Sequence changes in a minibinder directed at the BRD7 bromodomain

A binding site formed largely by loops poses a mixed chemical problem: exposed aromatic and aliphatic side chains need covering, while the backbone groups between them need hydrogen-bond partners once water is displaced. A 77-residue helical minibinder was modelled against such a site on the bromodomain of mouse bromodomain-containing protein 7 (BRD7). All structures and mutational effects were inferred by computation, not measured.

Target sequence: VEQTPLQEALNQLMRQLQRKDPSAFFSFPVTDFIAPGYSMIIKHPMDFSTMKEKIKNNDYQSIEELKDNFKLMCTNAMIYNKPETIYYKAAKKLLHSGMKILSQE

Starting binder: SREEKAETLQFLGPAYPHYQKGNKETALRILKRLLKFVEDEEYRKEVEELIKELEKGSKEFAEKIIAFMKKLREALQ

The two are predicted to dock like this:
Amino acid sequence: VEQTPLQEALNQLMRQLQRKDPSAFFSFPVTDFIAPGYSMIIKHPMDFSTMKEKIKNNDYQSIEELKDNFKLMCTNAMIYNKPETIYYKAAKKLLHSGMKILSQE
Amino acid sequence: SREEKAETLQFLGPAYPHYQKGNKETALRILKRLLKFVEDEEYRKEVEELIKELEKGSKEFAEKIIAFMKKLREALQ
């Protein structure tokens, strides 16, 4: 099945965004096993694999919706993790660089 | 410390799925970055061993990373 023009655009953006996560910290969902108490603190988890699945399922109606999920993903990590941690710093850096990409289209 | 254990476990989480999907280089990058963070000598030895097993292409990598993750999870309870 061929993808829509929006799906193609979203997939292209996803490739650019993931390049800004070279350690692949955000590639897969965070589980309570890996991060104790995560689901008690983060009510709306998000990660790159979930975003890619949503593109495949044609769940996004606009680039703005992808942008919202990307921001959610990064801000979740900054909520759960303390500012001095590697994950918080990685999320903050990814948020800034990724929002630049998304604002330029 | 408890924070170090939690952060180490959080780092290890993505390494295993990447390994399963055949993304050996990505898994290795995660582990090498973790090694720069970890100060506990026992944890450093665990991560160094994981790196060696992954570089060798050893089937034992999966068993060792899972065992280390379980050890860290139990320590956090």

Each variant was made from the baseline, meaning the best binder design up to that point.

Once p.Phe11Lys and p.Arg73Gln were introduced, predicted binding became weaker, and the baseline stood. Binder Phe11 (helix 1) had rested against target Phe25 and Ile86, and binder Arg73 (helix 4) against target Phe33 and Pro36. The variant could not be placed reliably. A charge between nonpolar residues was plausibly costly, although either mutation could have been responsible.

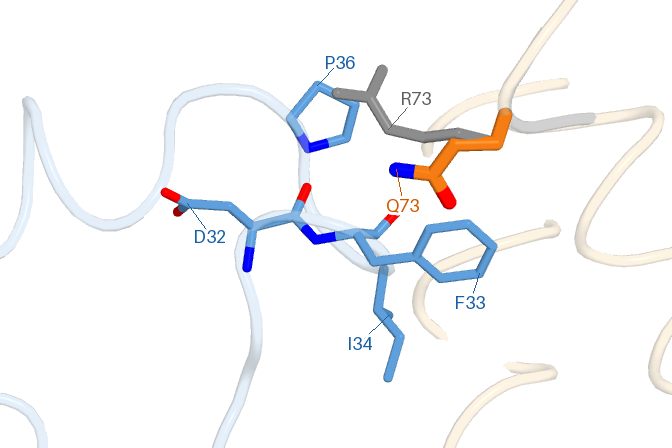
Mutation p.Arg73Gln, overlaid on the earlier pose, with the old side chain gray, the new one orange, and target Asp32, Phe33, Ile34 and Pro36 blue. Throughout, dashed lines are the polar contacts of just the one model drawn; the text follows the consensus of the predictions, so the two can differ.

The p.Phe11Met, p.Val38Ala form was predicted to grip the target about as tightly as the baseline and was not retained. Binder Met11 still covered target Phe25 and Ile86, suggesting that a flexible hydrophobic chain could replace the ring. Binder loop position 38 made no consistent contact in either form.

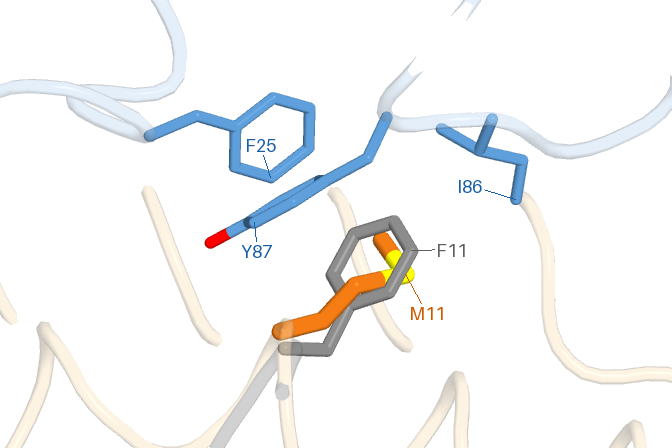
Mutation p.Phe11Met beside target Phe25, Ile86 and Tyr87.

The computed consequence of p.Gln10Arg with p.Leu76Val was preserved binding, leaving the baseline unchanged. Binder Arg10 kept the backbone hydrogen bond to target Tyr87 and added packing against Ile34 and Ala35 and a hydrogen bond to Asn81. In helix 4, binder Val76 lost leucine's marginal contact with target Pro36. The added contacts brought no evident net benefit.

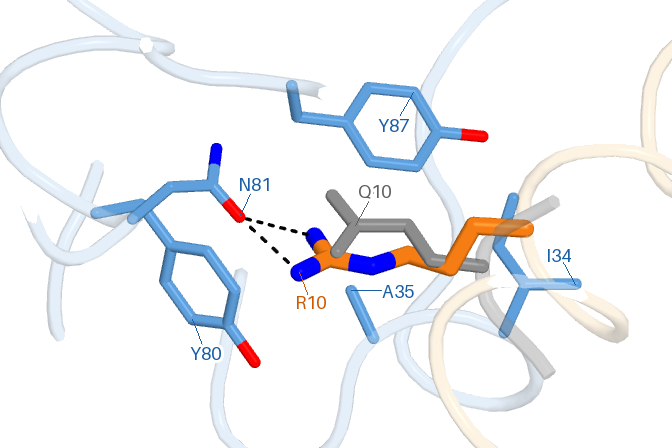
Mutation p.Gln10Arg among target Ile34, Ala35, Asn81 and Tyr87.

Between the baseline and the p.Ala6Lys, p.Pro17Ala variant, the better predicted binder was the variant, by far, and it became the baseline. Binder position 6 exchanged a glancing contact with target Ile34 for one with Tyr80. Binder Ala17 met target Phe28 as proline had, and binder Glu3 gained packing against target Lys82. These modest changes hardly explained the gain; removing a proline may have steadied helix 1, but neither mutation was tested alone.

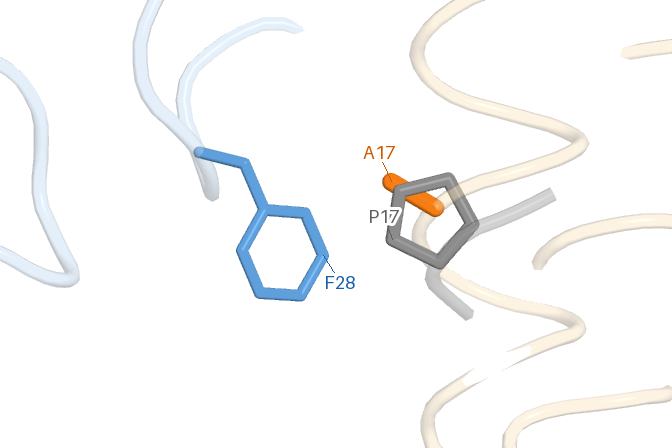
Mutation p.Pro17Ala beside target Phe28.

With p.His18Leu and p.Arg33Trp introduced, the design became a far weaker predicted binder and was discarded. Binder His18 (helix 1) had lain against target Ala24 and Phe28, hydrogen-bonding to Ser27 and the Ala24 backbone. Binder Arg33 (helix 2) had bonded to target Ser23 and touched Phe25. No dependable pose emerged, perhaps because leucine cannot reproduce the imidazole's hydrogen bonds, though tryptophan's bulk may also have interfered.

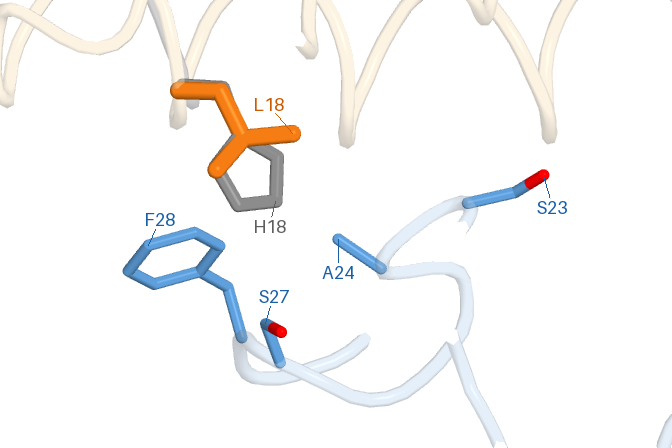
Mutation p.His18Leu near target Ser23, Ala24, Ser27 and Phe28.

The p.Leu9Arg, p.Gln10Arg form was expected to hold the target far less tightly and was dropped. Binder Leu9 had covered target Ile34, while binder Gln10 had hydrogen-bonded to target Asn81 and Tyr87. The variant's placement was uncertain. Because Arg10 had been tolerated in the starting binder, suspicion fell mainly on the charge introduced at hydrophobic position 9, or on the adjacent arginines together.

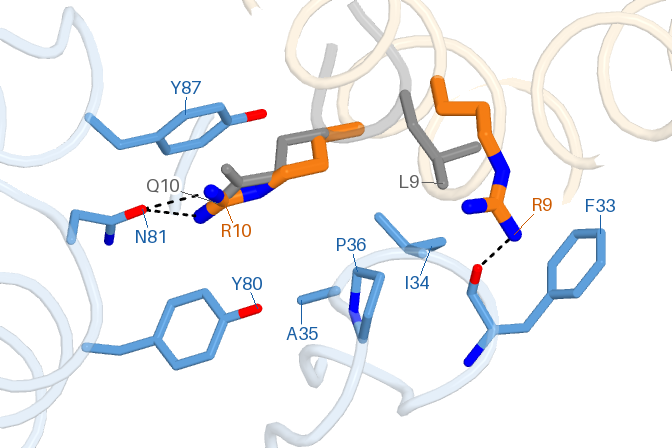
Mutations p.Leu9Arg and p.Gln10Arg near target Phe33, Ile34, Asn81 and Tyr87.

The predicted result of p.His18Val with p.Lys21Phe was greatly weakened binding, so the baseline remained. Binder His18 and Lys21, a helical turn apart, had both leaned on target Phe28, and their replacements yielded no trustworthy pose. This again suggested that hydrophobic bulk could not substitute for the histidine's hydrogen bonds, although the lysine mutation confounded the comparison.

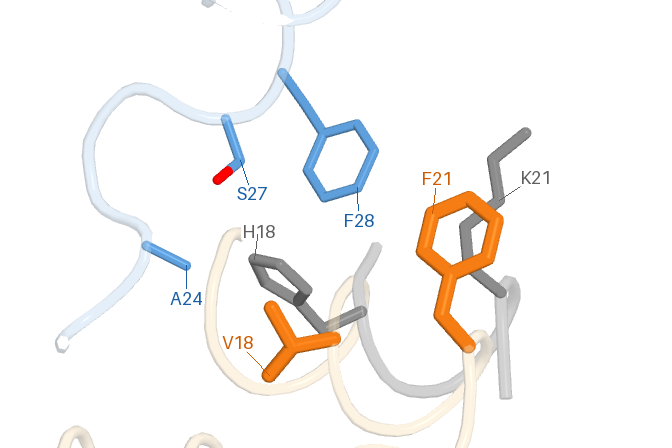
Mutations p.His18Val and p.Lys21Phe near target Ala24, Ser27 and Phe28.

Of the baseline and the p.Glu7Arg, p.Leu76Met variant, the better modelled binder was the baseline. Binder Glu7 (helix 1) had fitted against target Thr85 and Ile86 and hydrogen-bonded to the Ile86 backbone, whereas arginine only grazed Ile86. Binder Glu3 also lost its packing and salt bridge with target Lys82. Closer contact between binder Met76 and target Pro36 apparently did not compensate.

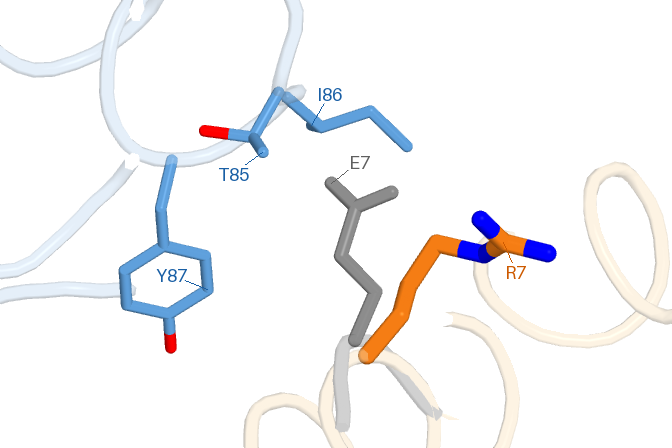
Mutation p.Glu7Arg beside target Thr85, Ile86 and Tyr87.

After p.Pro14Leu and p.Arg33Ser were introduced, predicted binding was neither clearly tighter nor weaker, and neither was kept. Binder Leu14 (helix 1) settled against target Ala24 and Phe25, which proline had only brushed, while binder Ser33 gave up target Ser23 and Phe25. Elsewhere, contacts were both gained and lost, including loss of the bond from binder His18 to target Ser27. These changes may have offset one another.

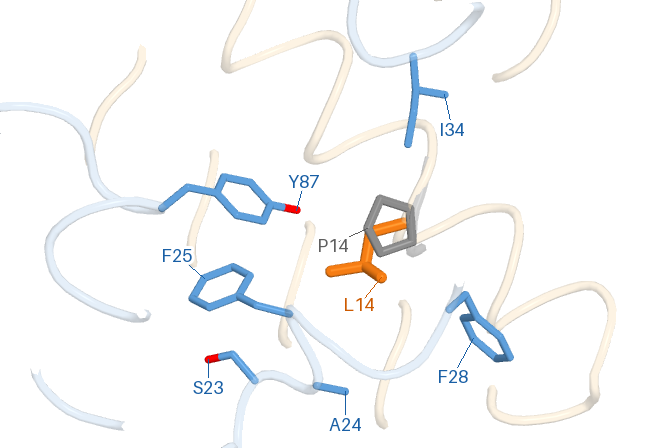
Mutation p.Pro14Leu among target Ala24, Phe25, Ile34 and Tyr87.

The p.Glu7Asp, p.Phe37Leu form gripped the target far less tightly in the prediction and was set aside. Binder Leu37 (helix 2) retained phenylalanine's contact with target Ile86, but binder Asp7 scarcely reached target Thr85 and Ile86 and lost the backbone hydrogen bond. Aspartate keeps the charge but is one methylene shorter, so reach probably mattered.

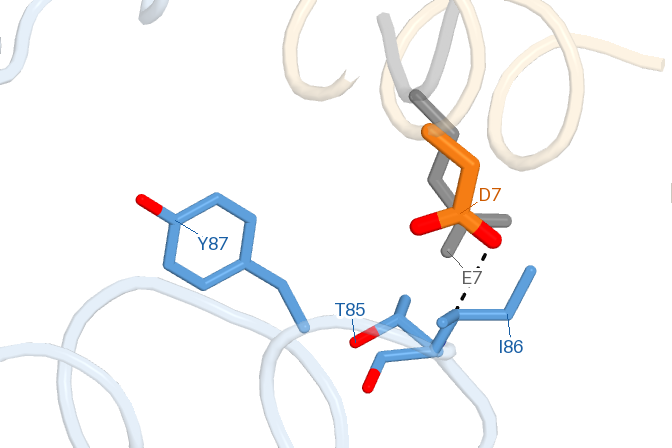
Mutation p.Glu7Asp beside target Thr85, Ile86 and Tyr87.

The modelled consequence of p.Gly13Phe with p.His18Asp was much weaker binding, and the baseline stood. Binder Gly13 (helix 1) had lightly touched target Ile34, and binder His18 had engaged target Ala24, Ser27 and Phe28. No reliable complex was obtained. Phenylalanine may have crowded the interface, or aspartate, which normally cannot donate a side-chain hydrogen bond, may have failed to replace histidine.

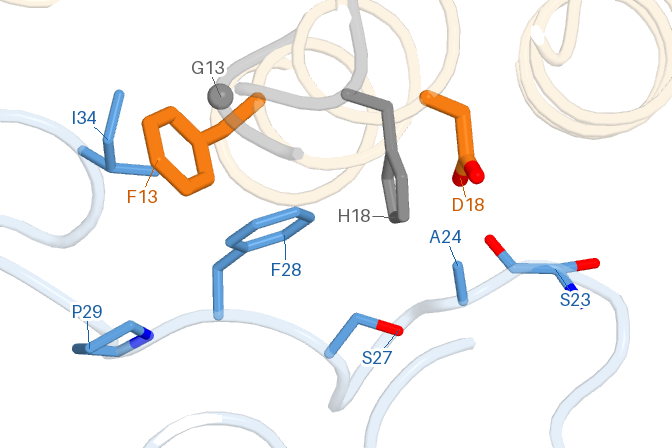
Mutations p.Gly13Phe and p.His18Asp near target Ala24, Ser27, Phe28 and Ile34.

Between the baseline and the p.Pro14Ala, p.Arg73His variant, predicted binding strongly favored the variant, which became the baseline. Binder His73 stayed against target Phe33 and added a hydrogen bond to its backbone, while binder Leu76 took over the packing against target Pro36. Binder Ala14 merely skimmed target Tyr87, whose backbone gained a bond from binder Glu7. The new bonds and a more regular helix 1 could both have contributed.

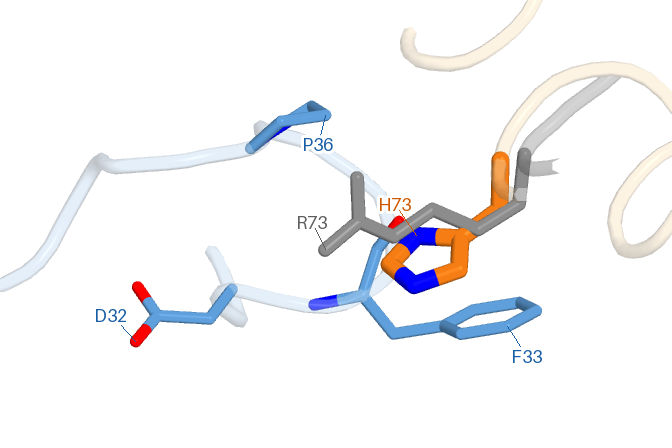
Mutation p.Arg73His beside target Asp32, Phe33 and Pro36.

Once p.Glu3Thr and p.Phe11Met were introduced, computed binding stayed about the same, and the baseline was kept. Binder Thr3, early in helix 1, lost the salt bridge to target Lys82, suggesting that this pairing was dispensable. Binder Met11 lay against target Phe25 and Tyr87, though no longer Ile86, and again appeared an adequate hydrophobic substitute.

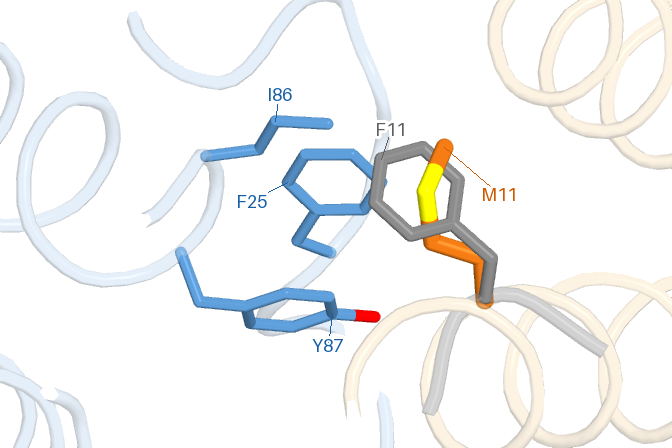
Mutation p.Phe11Met among target Phe25, Ile86 and Tyr87.

The p.Phe37Ile, p.Val38Ala form was predicted to hold the target about equally well and was not adopted. Binder Ile37 covered target Ile86 as phenylalanine had, and binder position 38 still lacked a lasting contact. An aliphatic side chain therefore seemed sufficient at position 37.

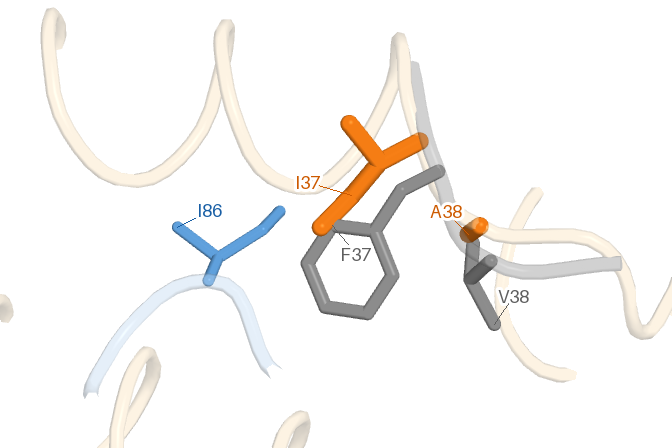
Mutations p.Phe37Ile and p.Val38Ala with target Ile86.

The expected effect of p.Arg33Ile with p.Lys70Glu was preserved binding, and the baseline remained. Binder Ile33 lost the hydrogen bond to target Ser23 and most contact with Phe25, while binder Glu70 (helix 4) kept little of lysine's contact with target Phe33. Either these interactions were peripheral, or new packing of binder Ile30 against target Phe25 compensated.

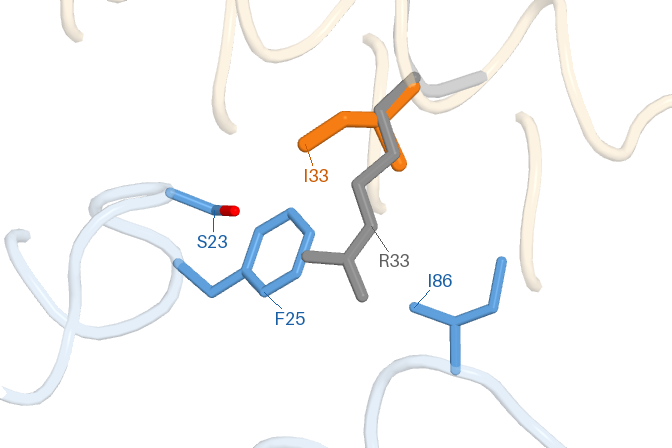
Mutation p.Arg33Ile near target Ser23, Phe25 and Ile86.

Of the baseline and the p.Glu3Thr, p.Lys6Ala variant, neither was clearly the better predicted binder, so the baseline stayed. Binder Thr3 replaced the salt bridge to target Lys82 with a hydrogen bond, and binder position 6 remained marginal beside target Ile34. Tolerance of this reversion to alanine suggested that p.Pro17Ala had supplied most of the earlier gain.

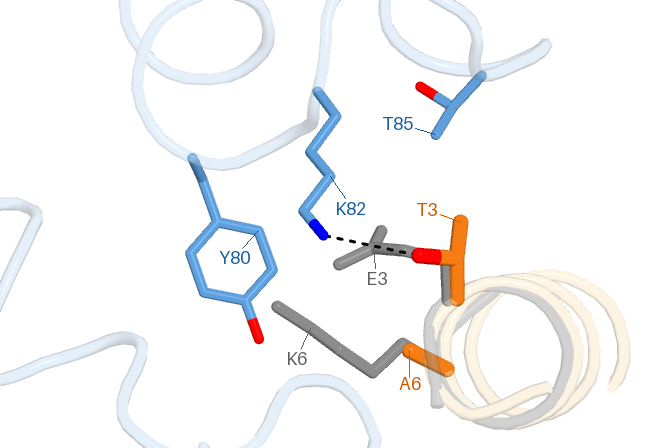
Mutations p.Glu3Thr and p.Lys6Ala near target Tyr80, Lys82 and Thr85.

With p.Glu7Leu and p.Gln77Phe introduced, predicted binding became far weaker, and the variant was rejected. It had no credible pose. The binder's terminal Gln77 had made no persistent contact, so the likelier cause was leucine's inability to reproduce the bonds from binder Glu7 to the backbone of target Ile86 and Tyr87.

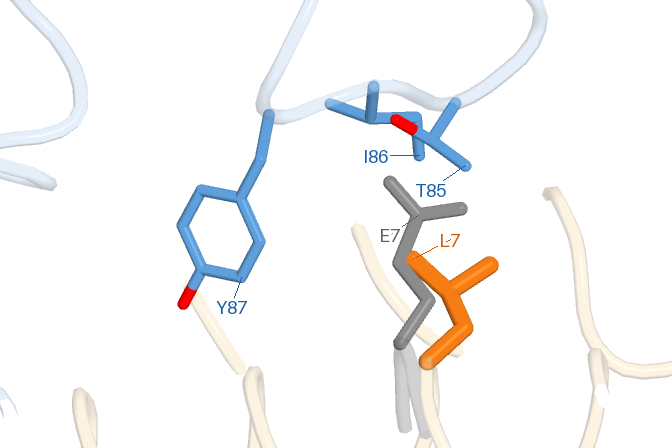
Mutation p.Glu7Leu beside target Thr85, Ile86 and Tyr87.

The best design carried p.Ala6Lys, p.Pro14Ala, p.Pro17Ala and p.Arg73His. Its interface was modelled with confidence, and its predicted binding far exceeded that of the starting binder.

Final binder: SREEKKETLQFLGAAYAHYQKGNKETALRILKRLLKFVEDEEYRKEVEELIKELEKGSKEFAEKIIAFMKKLHEALQ

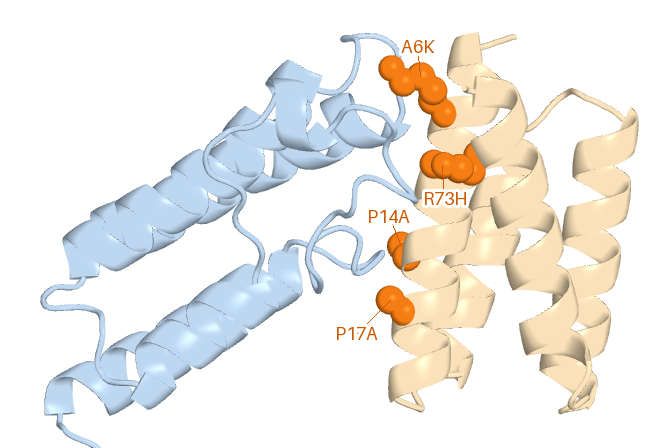
The final complex, with the target pale blue, the binder pale orange and the side chains that differ from the start as orange spheres.

Overall, the predictions favored a binder whose helix 1 combined hydrogen bonding with hydrophobic cover. Its polar contacts were a full-length glutamate at position 7 for the target Ile86 and Tyr87 backbone, histidine at 18 for the target Ala24 backbone, and glutamine at 10 for target Asn81 and Tyr87. Nonpolar cover came from leucine at 9 over target Ile34 and Pro36, phenylalanine or methionine at 11 over target Phe25, and, in helix 2, phenylalanine or isoleucine at 37 over target Ile86. Alanine was favored over proline at binder positions 14 and 17, together with histidine at 73 against target Phe33, while binder positions 3, 6, 33, 38 and 70 tolerated some change. With the caveat that mutations came in pairs, the predictions argued against shortening or replacing binder Glu7, replacing binder His18, or placing positive charge at binder positions 9 or 11.